# Reading an Interface: A Helical Minibinder on a 2'-5' RNA Ligase

## The target and its site

The target is a 2'-5' RNA ligase from Cytophagales; the sequence used may be one domain of it. The binder is an 89-residue helical minibinder. Structures and outcomes alike are computed: a structure prediction model's interface score, not a laboratory assay, decided how each candidate compared.

Target sequence: MDQPTGMSRYFIAIIPPSPIEEEAMALKNHFKEKYNSKGSLNSAPHITLHMPFMWKEKNEEKLIGALKSFVTDQKMFPIALSGFGSFPPRVVFINVKPSEELNLLQSRLQKFCKSELNLFNAQYKDLPFHPHITIAFRDLKKDKFAVAWSEFREKTFEASFPVNRISLLKHDTRYWQPLYHFDF

Starting design: MESFLELIVRWFEALRRLDAETANRYLEQIAEYVRRNPDDPHGRFYARNYQILFEYAFVGDVDDFLELLLDVAEDTGDKEAYDKVRRLR

In silico complex, binder last:
């Protein structure tokens, strides 16, 4: 896989706590076992707040320091998960209930990353934030998606948890590994 | 005139060659199309999936990305877009 020298790939997300993380991981394994889709297993279950970006590894402490500063004024807030959704033709996910606090966190993070870290992310321009916890994507084939969605569209999943941190994940050439957790 | 799926392909190509300036210009065209055509099935596909499409492009399984776009073109009956995306494989 081609990468610029000295650069690594990162993203910023909320990782749900136990037991929700393990329940979501079990659903990812269900897709591997039943629908031959394992692409989602390359990361812990998460709600993406800032999509992947490249950063120089030698400046990793600057990135961590900036995110520590970003969370200084952030207060914890609850969110809820309810049932499943899909982005046809290939994505199945756990629904995140609407949350103004989550939308504000995401918006503030995007602006901070652009202004303080010069991270470019033009794909957010004028489009709404759709938080979700992906359990299958990319290698879920169209015929398998149809069967999987018929299983999941009426399936229940109910959980809530306090959002009291965000996490920086780093790609190690195979998997996204949590690098640092920023407590509010 | 280029189809909307062709704009997505051009954005993808620019991003893979790390041409951020060109990729941003295509993203602006994509965003304008979605605003002006809220009921168009390809625009709705993009609006629902834009977060995931960036992940495909950035961590890059090219075959999965192109197969996804072929599925979208087929489901909407856009044979011209289908043929153009297929040629990129």
């Amino acid at each position: 896989m081609d990468q610029p020298t000295g650069m690594s790939r990162y993203f910023i997300a909320i990782i749900p706590p136990s037991p929700i993380e393990e329940e979501a991981m079990a659903l990812k394994n269900h897709f591997k076992e039943k629908y031959n889709s394992k692409g989602s297993l390359n990361s812990a279950p998460h709600i993406t707040l800032h999509m992947p970006f490249m950063w120089k590894e030698k400046n990793e402490e600057k990135l961590i320091g900036a995110l520590k500063s970003f969370v200084t004024d952030q207060k914890m807030f609850p969110i809820a998960l309810s049932g499943f959704g899909s982005f046809p033709p290939r994505v199945v996910f756990i629904n995140v209930k609407p949350s103004e606090e989550l939308n504000l966190l995401q918006s503030r993070l995007q602006k901070f990353c652009k202004s303080e870290l010069n991270l470019f992310n033009a794909q957010y321009k004028d489009l709404p934030f759709h938080p979700h916890i992906t359990i299958a994507f990319r290698d879920l084939k169209k015929d398998k998606f149809a069967v999987a969605w018929s299983e999941f569209r009426e399936k229940t999943f109910e959980a809530s948890f306090p959002v009291n941190r965000i996490s920086l994940l780093k790609h190690d050439t195979r998997y996204w590994q949590p690098l640092y957790h920023f407590d509010f | 005139m280029e189809s909307f799926l062709e704009l997505i392909v051009r954005w993808f190509e620019a991003l893979r060659r790390l041409d951020a300036e060109t990729a941003n210009r295509y993203l602006e065209q994509i965003a304008e199309y979605v605003r002006r055509n809220p009921d168009d099935p390809h625009g709705r596909f993009y609006a629902r999936n834009y977060q995931i499409l960036f992940e495909y492009a950035f961590v890059g399984d090219v075959d999965d990305f192109l197969e996804l776009l072929l599925d979208v073109a087929e489901d909407t009956g856009d044979k011209e877009a289908y043929d153009k995306v297929r040629r990129l494989r």

The target's site mixes two characters. Much of it is greasy, with M51, P52, F53 and M54 in one stretch, F87 and V91 in another, and F120, Y124 and L127 in a third. Around these lie positive charges, including R9, R90, R138, K141 and K142.

In the starting model, the binder's helices 2 and 3 covered most of the greasy surface, while acidic residues on helix 4 (D64, E67, D71, E74 and D75) paired with target lysines and arginines. Each candidate below changed the best design so far.

## The middle of helix 3

The first candidate carried one swap, F to M at position 54. This helix 3 phenylalanine rested on the target's M51, P52 and Q123. Compared with the best design so far, the predicted binding advantage went to the best design so far, which was kept. M54 touched only M51, and the binder's Y50 lost its hydrogen bond to the backbone of P128. Methionine is greasy but has no aromatic ring, which may explain the narrower contact.

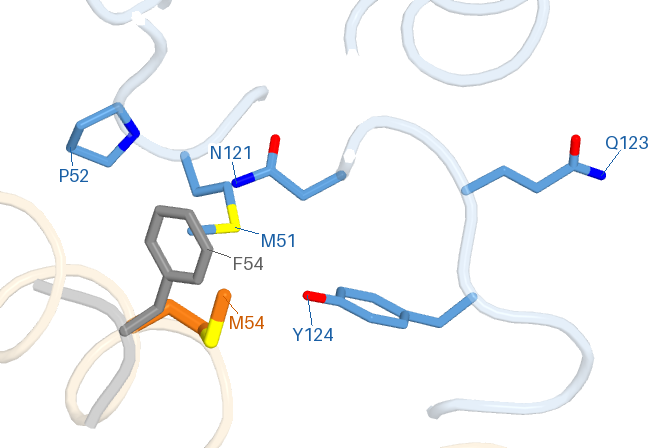
F to M at position 54 near target residues M51, P52, N121, Q123 and Y124, with the old side chain gray, the new one orange and the target blue. These views use one predicted model apiece and draw its polar contacts as dashes; the text follows the consensus of the predictions, so the two can differ.

## Where helix 2 meets helix 3

The next candidate made the swap A to Y at position 31, on helix 2. The alanine had no steady contact with the target. The swap appeared, by prediction, to boost binding, and Y31 was carried forward. The tyrosine reached K125 and L127 on the target, although the binder's Y46, Y50 and F54 each gave up a contact. A large aromatic side chain probably covers greasy surface that alanine is too small to reach.

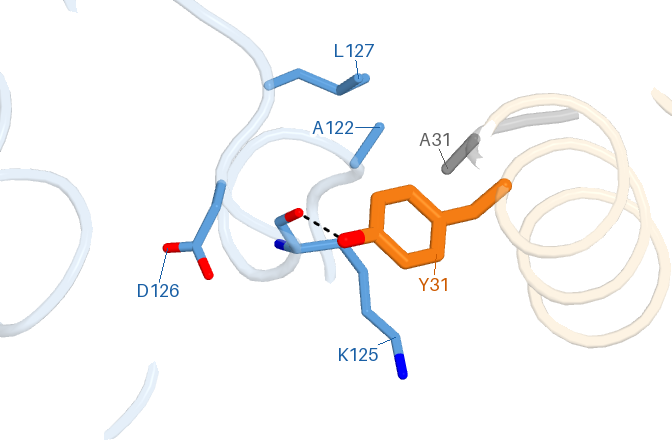
A to Y at position 31 near target residues A122, K125, D126 and L127.

Three helix 3 swaps then came together: Y to F at position 46, N to R at position 49 and V to S at position 59. Y46 had only grazed A122 and L127, N49 lay against F87, and V59 touched W176. Scored against the target, this candidate showed a predicted gain in affinity, and all three swaps were carried forward. F46 settled on L127. R49 stayed on F87 and added a hydrogen bond to the backbone of P88, while S59 moved to R138. Since the swaps arrived together, the gain cannot be assigned to any one of them.

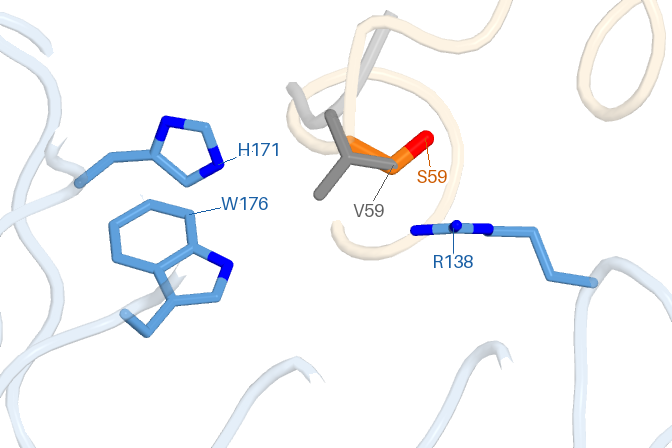
V to S at position 59 near target residues R138, H171 and W176.

Another candidate paired L to M at position 27, on helix 2, with Y to K at position 50, on helix 3. L27 lay against F120 and N121. Y50 touched Y124 and L127 and hydrogen-bonded to the backbone of P128. In predicted binding, the advantage stayed with the best design so far, and neither swap was kept. M27 held F120 but lost N121. K50 kept its old contacts, including the hydrogen bond, and added M51. Nearby, the binder's Q51 left H130 and H132 for T48. That shift may have cost something, but the two swaps cannot be separated.

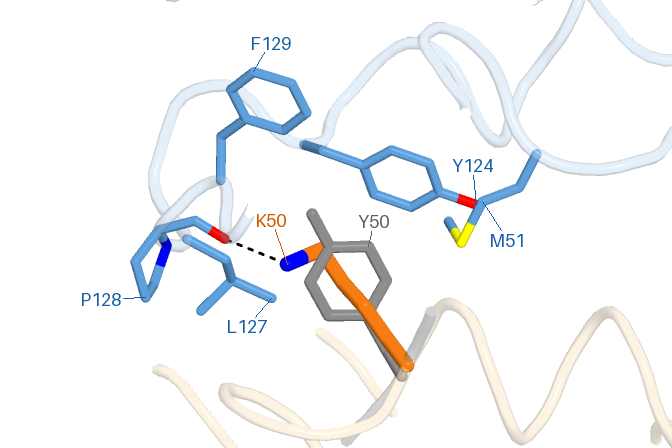
Y to K at position 50 near target residues M51, Y124, L127, P128 and F129.

## The loop after helix 3

Next came G to L at position 60, in the loop leading to helix 4. The glycine only brushed the target's R9. This swap appeared to boost predicted binding, and L60 was carried forward. The leucine now lay firmly against R9. Glycine has no side chain to offer, so the added size is the likely source of the contact.

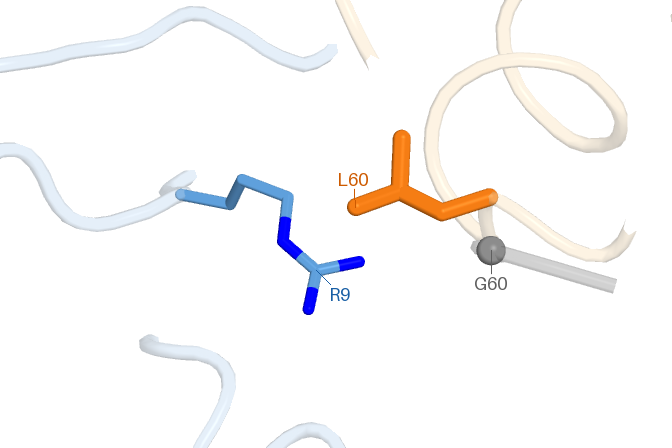
G to L at position 60 near target residue R9.

## The face of helix 2

At position 24, N was swapped to W. The asparagine sat against F120. Scored against the target, the candidate showed no real change in predicted affinity, and N24 stayed. W24 touched F120 as well, while the binder's Y31 lost its own contact there and E55 gained a hydrogen bond to T134. The larger aromatic may simply have taken over surface that was already covered.

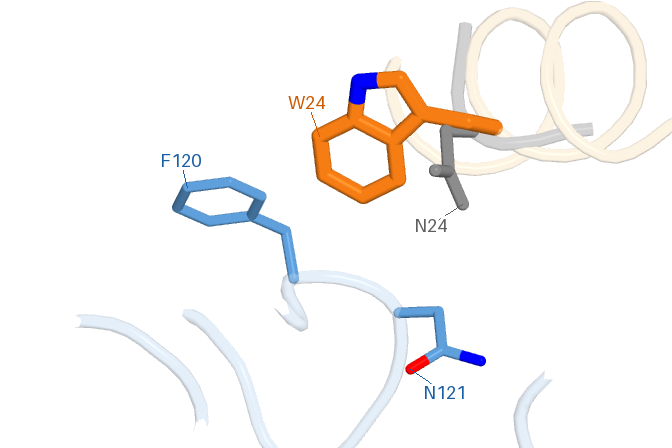
N to W at position 24 near target residues F120 and N121.

A swap of A to L followed at position 20, where the small alanine lay against M54. The predicted binding advantage went to the best design so far by a large margin, and A20 stayed. L20 still touched M54, and the other contacts changed in both directions, so they do not explain so large a drop. Crowding by the bulkier side chain is possible, but unproven.

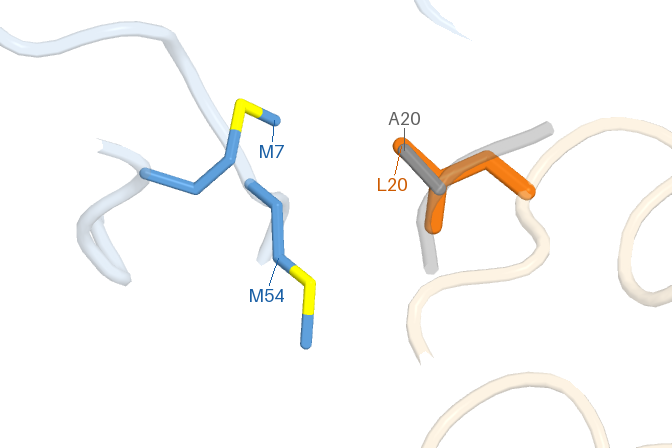
A to L at position 20 near target residues M7 and M54.

Position 27 was then changed alone, L to T. The leucine spanned F120 and N121. The swap appeared to compromise predicted binding, and L27 stayed. T27 kept N121 but lost F120, as did the binder's Y31, despite a few new contacts elsewhere. Threonine is smaller and more polar than leucine, which probably suits an aromatic neighbor less well.

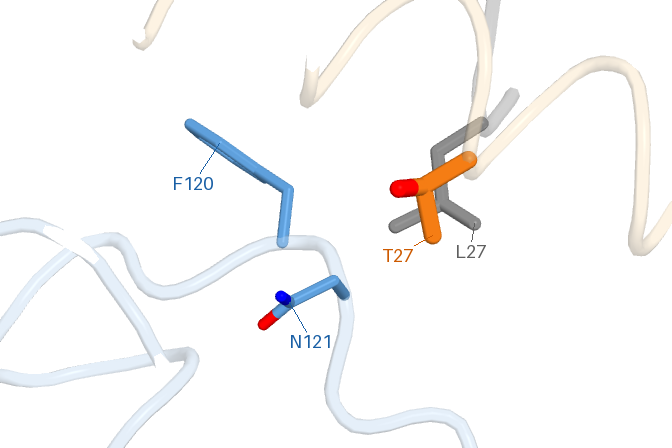
L to T at position 27 near target residues F120 and N121.

## Helices 2 and 3 around the greasy core

F to M at position 54 was now tried again, on a design that had gained Y31, F46, R49, S59 and L60. Here F54 touched M51 and N121. Scored against the target, the candidate showed a large predicted loss in affinity, and F54 stayed. M54 again kept only M51, and the binder's L27 lost N121. As before, the missing aromatic ring is a plausible cause.

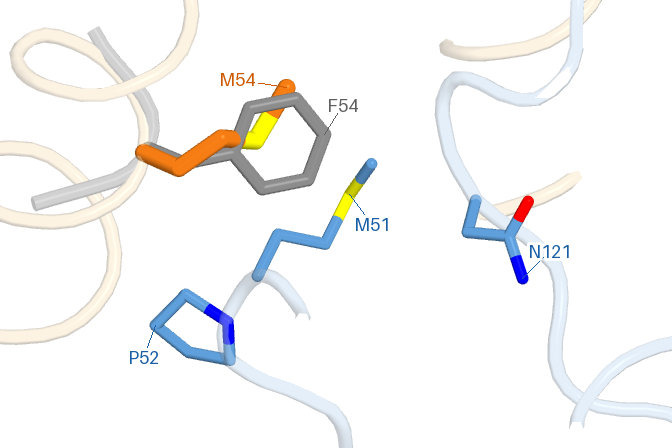
F to M at position 54, in the later design, near target residues M51, P52 and N121.

The following candidate joined A to L at position 23 with F to W at position 58. A23 just grazed M54. F58 lay against R9, P52 and F53, and its backbone hydrogen-bonded to R9. The best design so far held a large advantage in predicted binding, and both swaps were dropped. The model could not place either new side chain with confidence, so there are no reliable contacts to explain the result. Both replacements are bulkier, but their effects cannot be told apart.

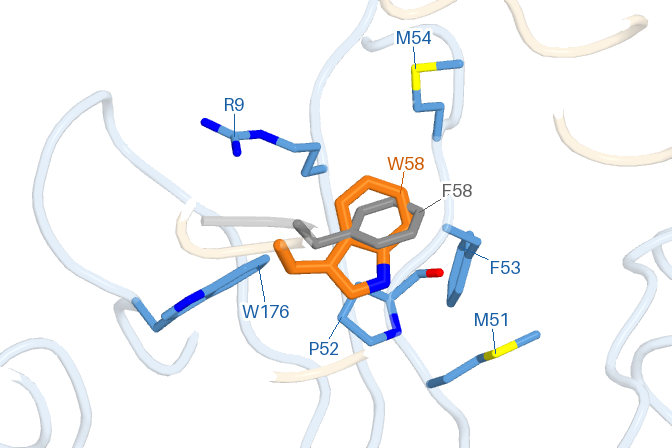
F to W at position 58 near target residues R9, M51, P52, F53, M54 and W176.

At position 28, on helix 2, E was swapped to Q. The glutamate rested on F120. By prediction the swap appeared roughly neutral, and E28 stayed. Q28 touched F120 only lightly, and the binder's L27 and Y31 also lost contact with it. E28 had no charged partner on the target, so removing its charge may have mattered little.

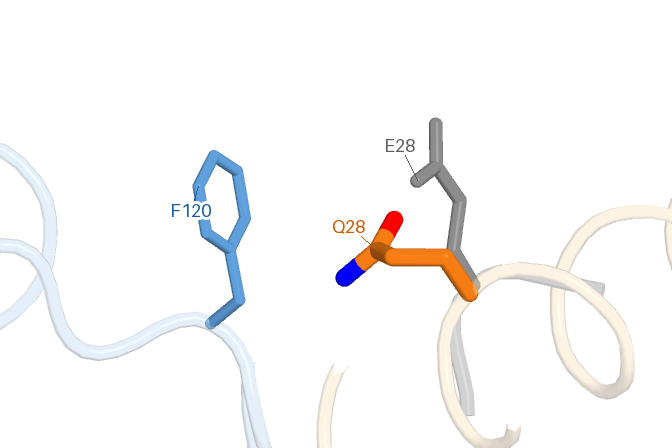
E to Q at position 28 near target residue F120.

Position 31 came next, with Y to V. By now the tyrosine touched F120, N121 and Y124 and hydrogen-bonded to the backbone of N121. Scored against the target, the candidate showed a large predicted loss in affinity, and Y31 stayed. V31 touched only L127, and the binder's L27 lost both F120 and N121. Valine is greasy, but it lacks tyrosine's ring, reach and hydroxyl, so it probably cannot replace that set of contacts.

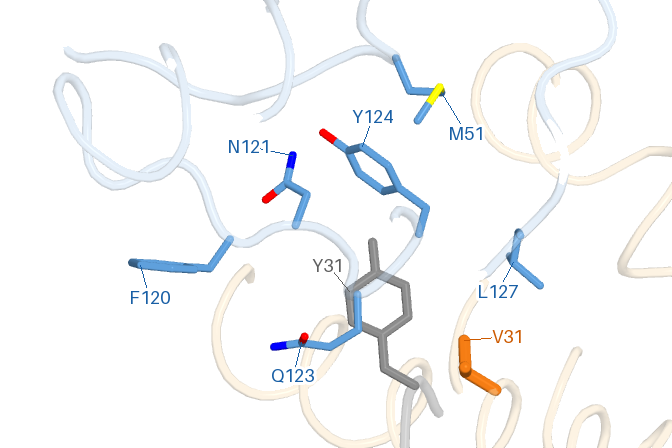
Y to V at position 31 near target residues M51, F120, N121, Q123, Y124 and L127.

One candidate combined A to P at position 23 with Y to Q at position 50. A23 grazed M54, while Y50 touched M51, L127 and P128 and hydrogen-bonded to the P128 backbone. The predicted binding advantage lay with the best design so far, and neither swap was kept. P23 had no steady contact, and Q50 kept only M51. Proline often disturbs helices and glutamine lacks an aromatic ring, so either swap could be responsible.

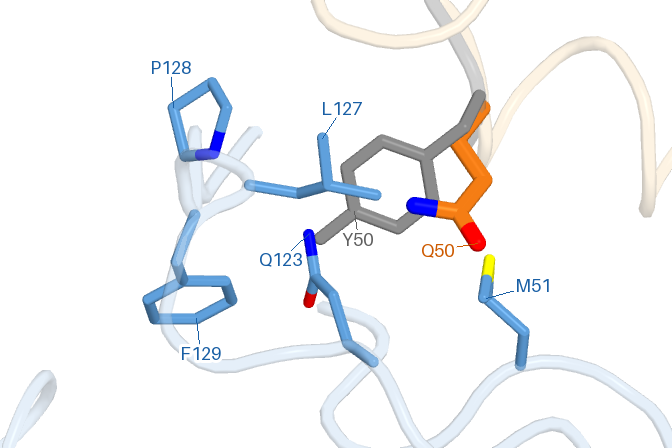
Y to Q at position 50 near target residues M51, Q123, L127, P128 and F129.

Another pair was R to N at position 49 and V to A at position 62, on helix 4. R49 lay against F87; V62 had no steady contact with the target. Together the swaps appeared close to neutral in predicted binding, and neither was kept. N49 only skimmed F87, and A62 touched nothing steadily. Contacts lost by L27 and Y31 at F120 were matched by others gained at H132, P52 and R90, which fits a near tie.

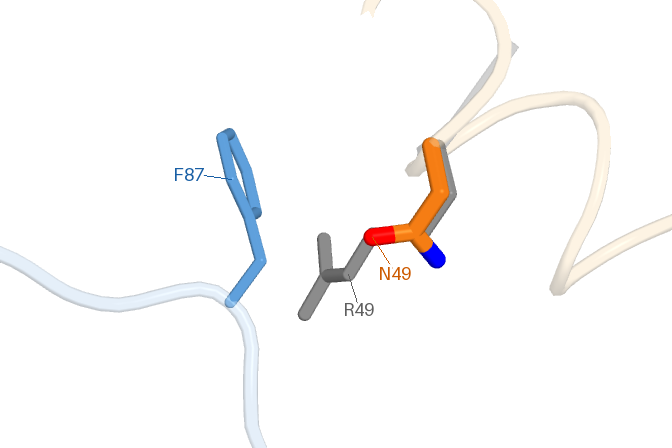
R to N at position 49 near target residue F87.

Position 31 was tested once more, with Y to D, against the same tyrosine contacts with F120, N121 and Y124. Scored against the target, this candidate showed a large predicted loss in affinity, and Y31 stayed. The model gave no trustworthy position for D31. A small, charged side chain is probably a poor match for this largely aromatic surface.

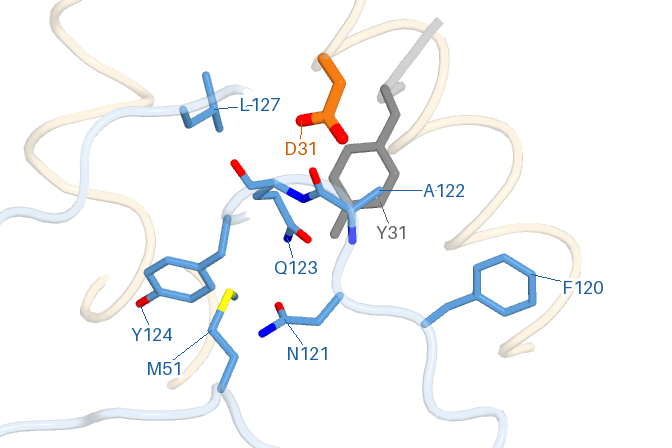
Y to D at position 31 near target residues M51, F120, N121, A122, Q123, Y124 and L127.

## Helix 1 and the R9 edge

The last candidate made two helix 1 swaps, I to L at position 8 and L to I at position 15. I8 had no steady contact with the target, and L15 just grazed M54. In predicted binding the advantage went to the variant, and both swaps were carried forward. The backbones of I15 and R16 now hydrogen-bonded to R9, and L18 gained M7 and S8, while F58 lost its backbone bond to R9. These new contacts may account for the gain, though the two swaps were not separated.

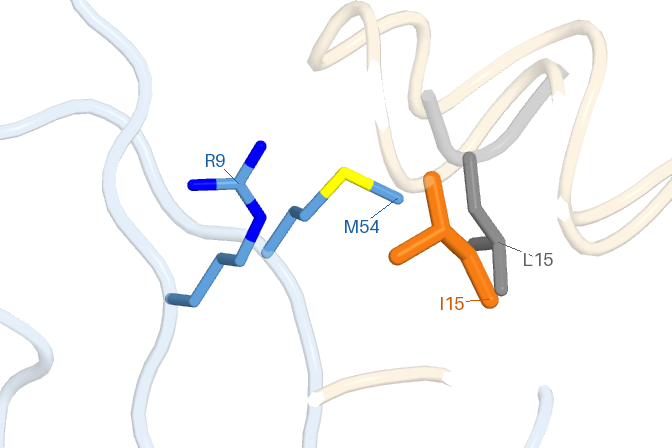
L to I at position 15 near target residues R9 and M54.

## The finished complex

The overall best design is therefore the start plus Y31, F46, R49, S59, L60, L8 and I15. It was predicted to be far better than the starting design, with a confidently modelled interface.

Final design: MESFLELLVRWFEAIRRLDAETANRYLEQIYEYVRRNPDDPHGRFFARRYQILFEYAFSLDVDDFLELLLDVAEDTGDKEAYDKVRRLR

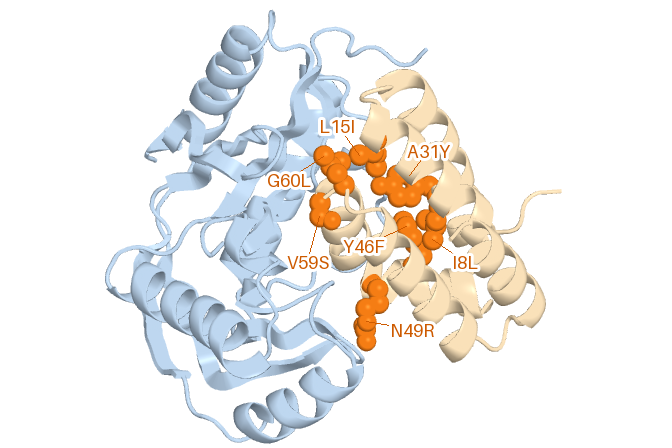
The whole final complex, with the target pale blue, the binder pale orange and the side chains that differ from the start as orange spheres.

## What this target wants from a binder

The predictions most clearly favor a tyrosine at binder position 31, facing the target's F120, N121, Y124 and L127. Alanine, valine and aspartate all fared worse there, so neither greasiness nor small size was enough. Position 54 favors phenylalanine against M51 and its neighbors, since methionine lost in both designs tested. Position 27 favors leucine over threonine near F120, and position 60 favors leucine over glycine beside R9.

Some positions call for restraint. Position 20 favors a small alanine near M54. Positions 24 and 28 appear tolerant, with asparagine or tryptophan about equal at the first, and glutamate or glutamine at the second.

Other lessons stay tentative because swaps came together. Tyrosine at 50 and phenylalanine at 58 look worth keeping, and bulk or proline at 23 looks risky. The helix 1 pair and the swaps at 46, 49 and 59 helped as groups, though arginine at 49 may not be essential.

Finally, the model pairs acidic D64, E67, D71 and E74 with the target's R138, R90 and K142. No swap tested these residues, but the charges are complementary, so keeping them is sensible. Overall, the predictions favor broad aromatic and greasy side chains over the target's core, acids facing its basic rim, and caution about charge or extra bulk in the middle.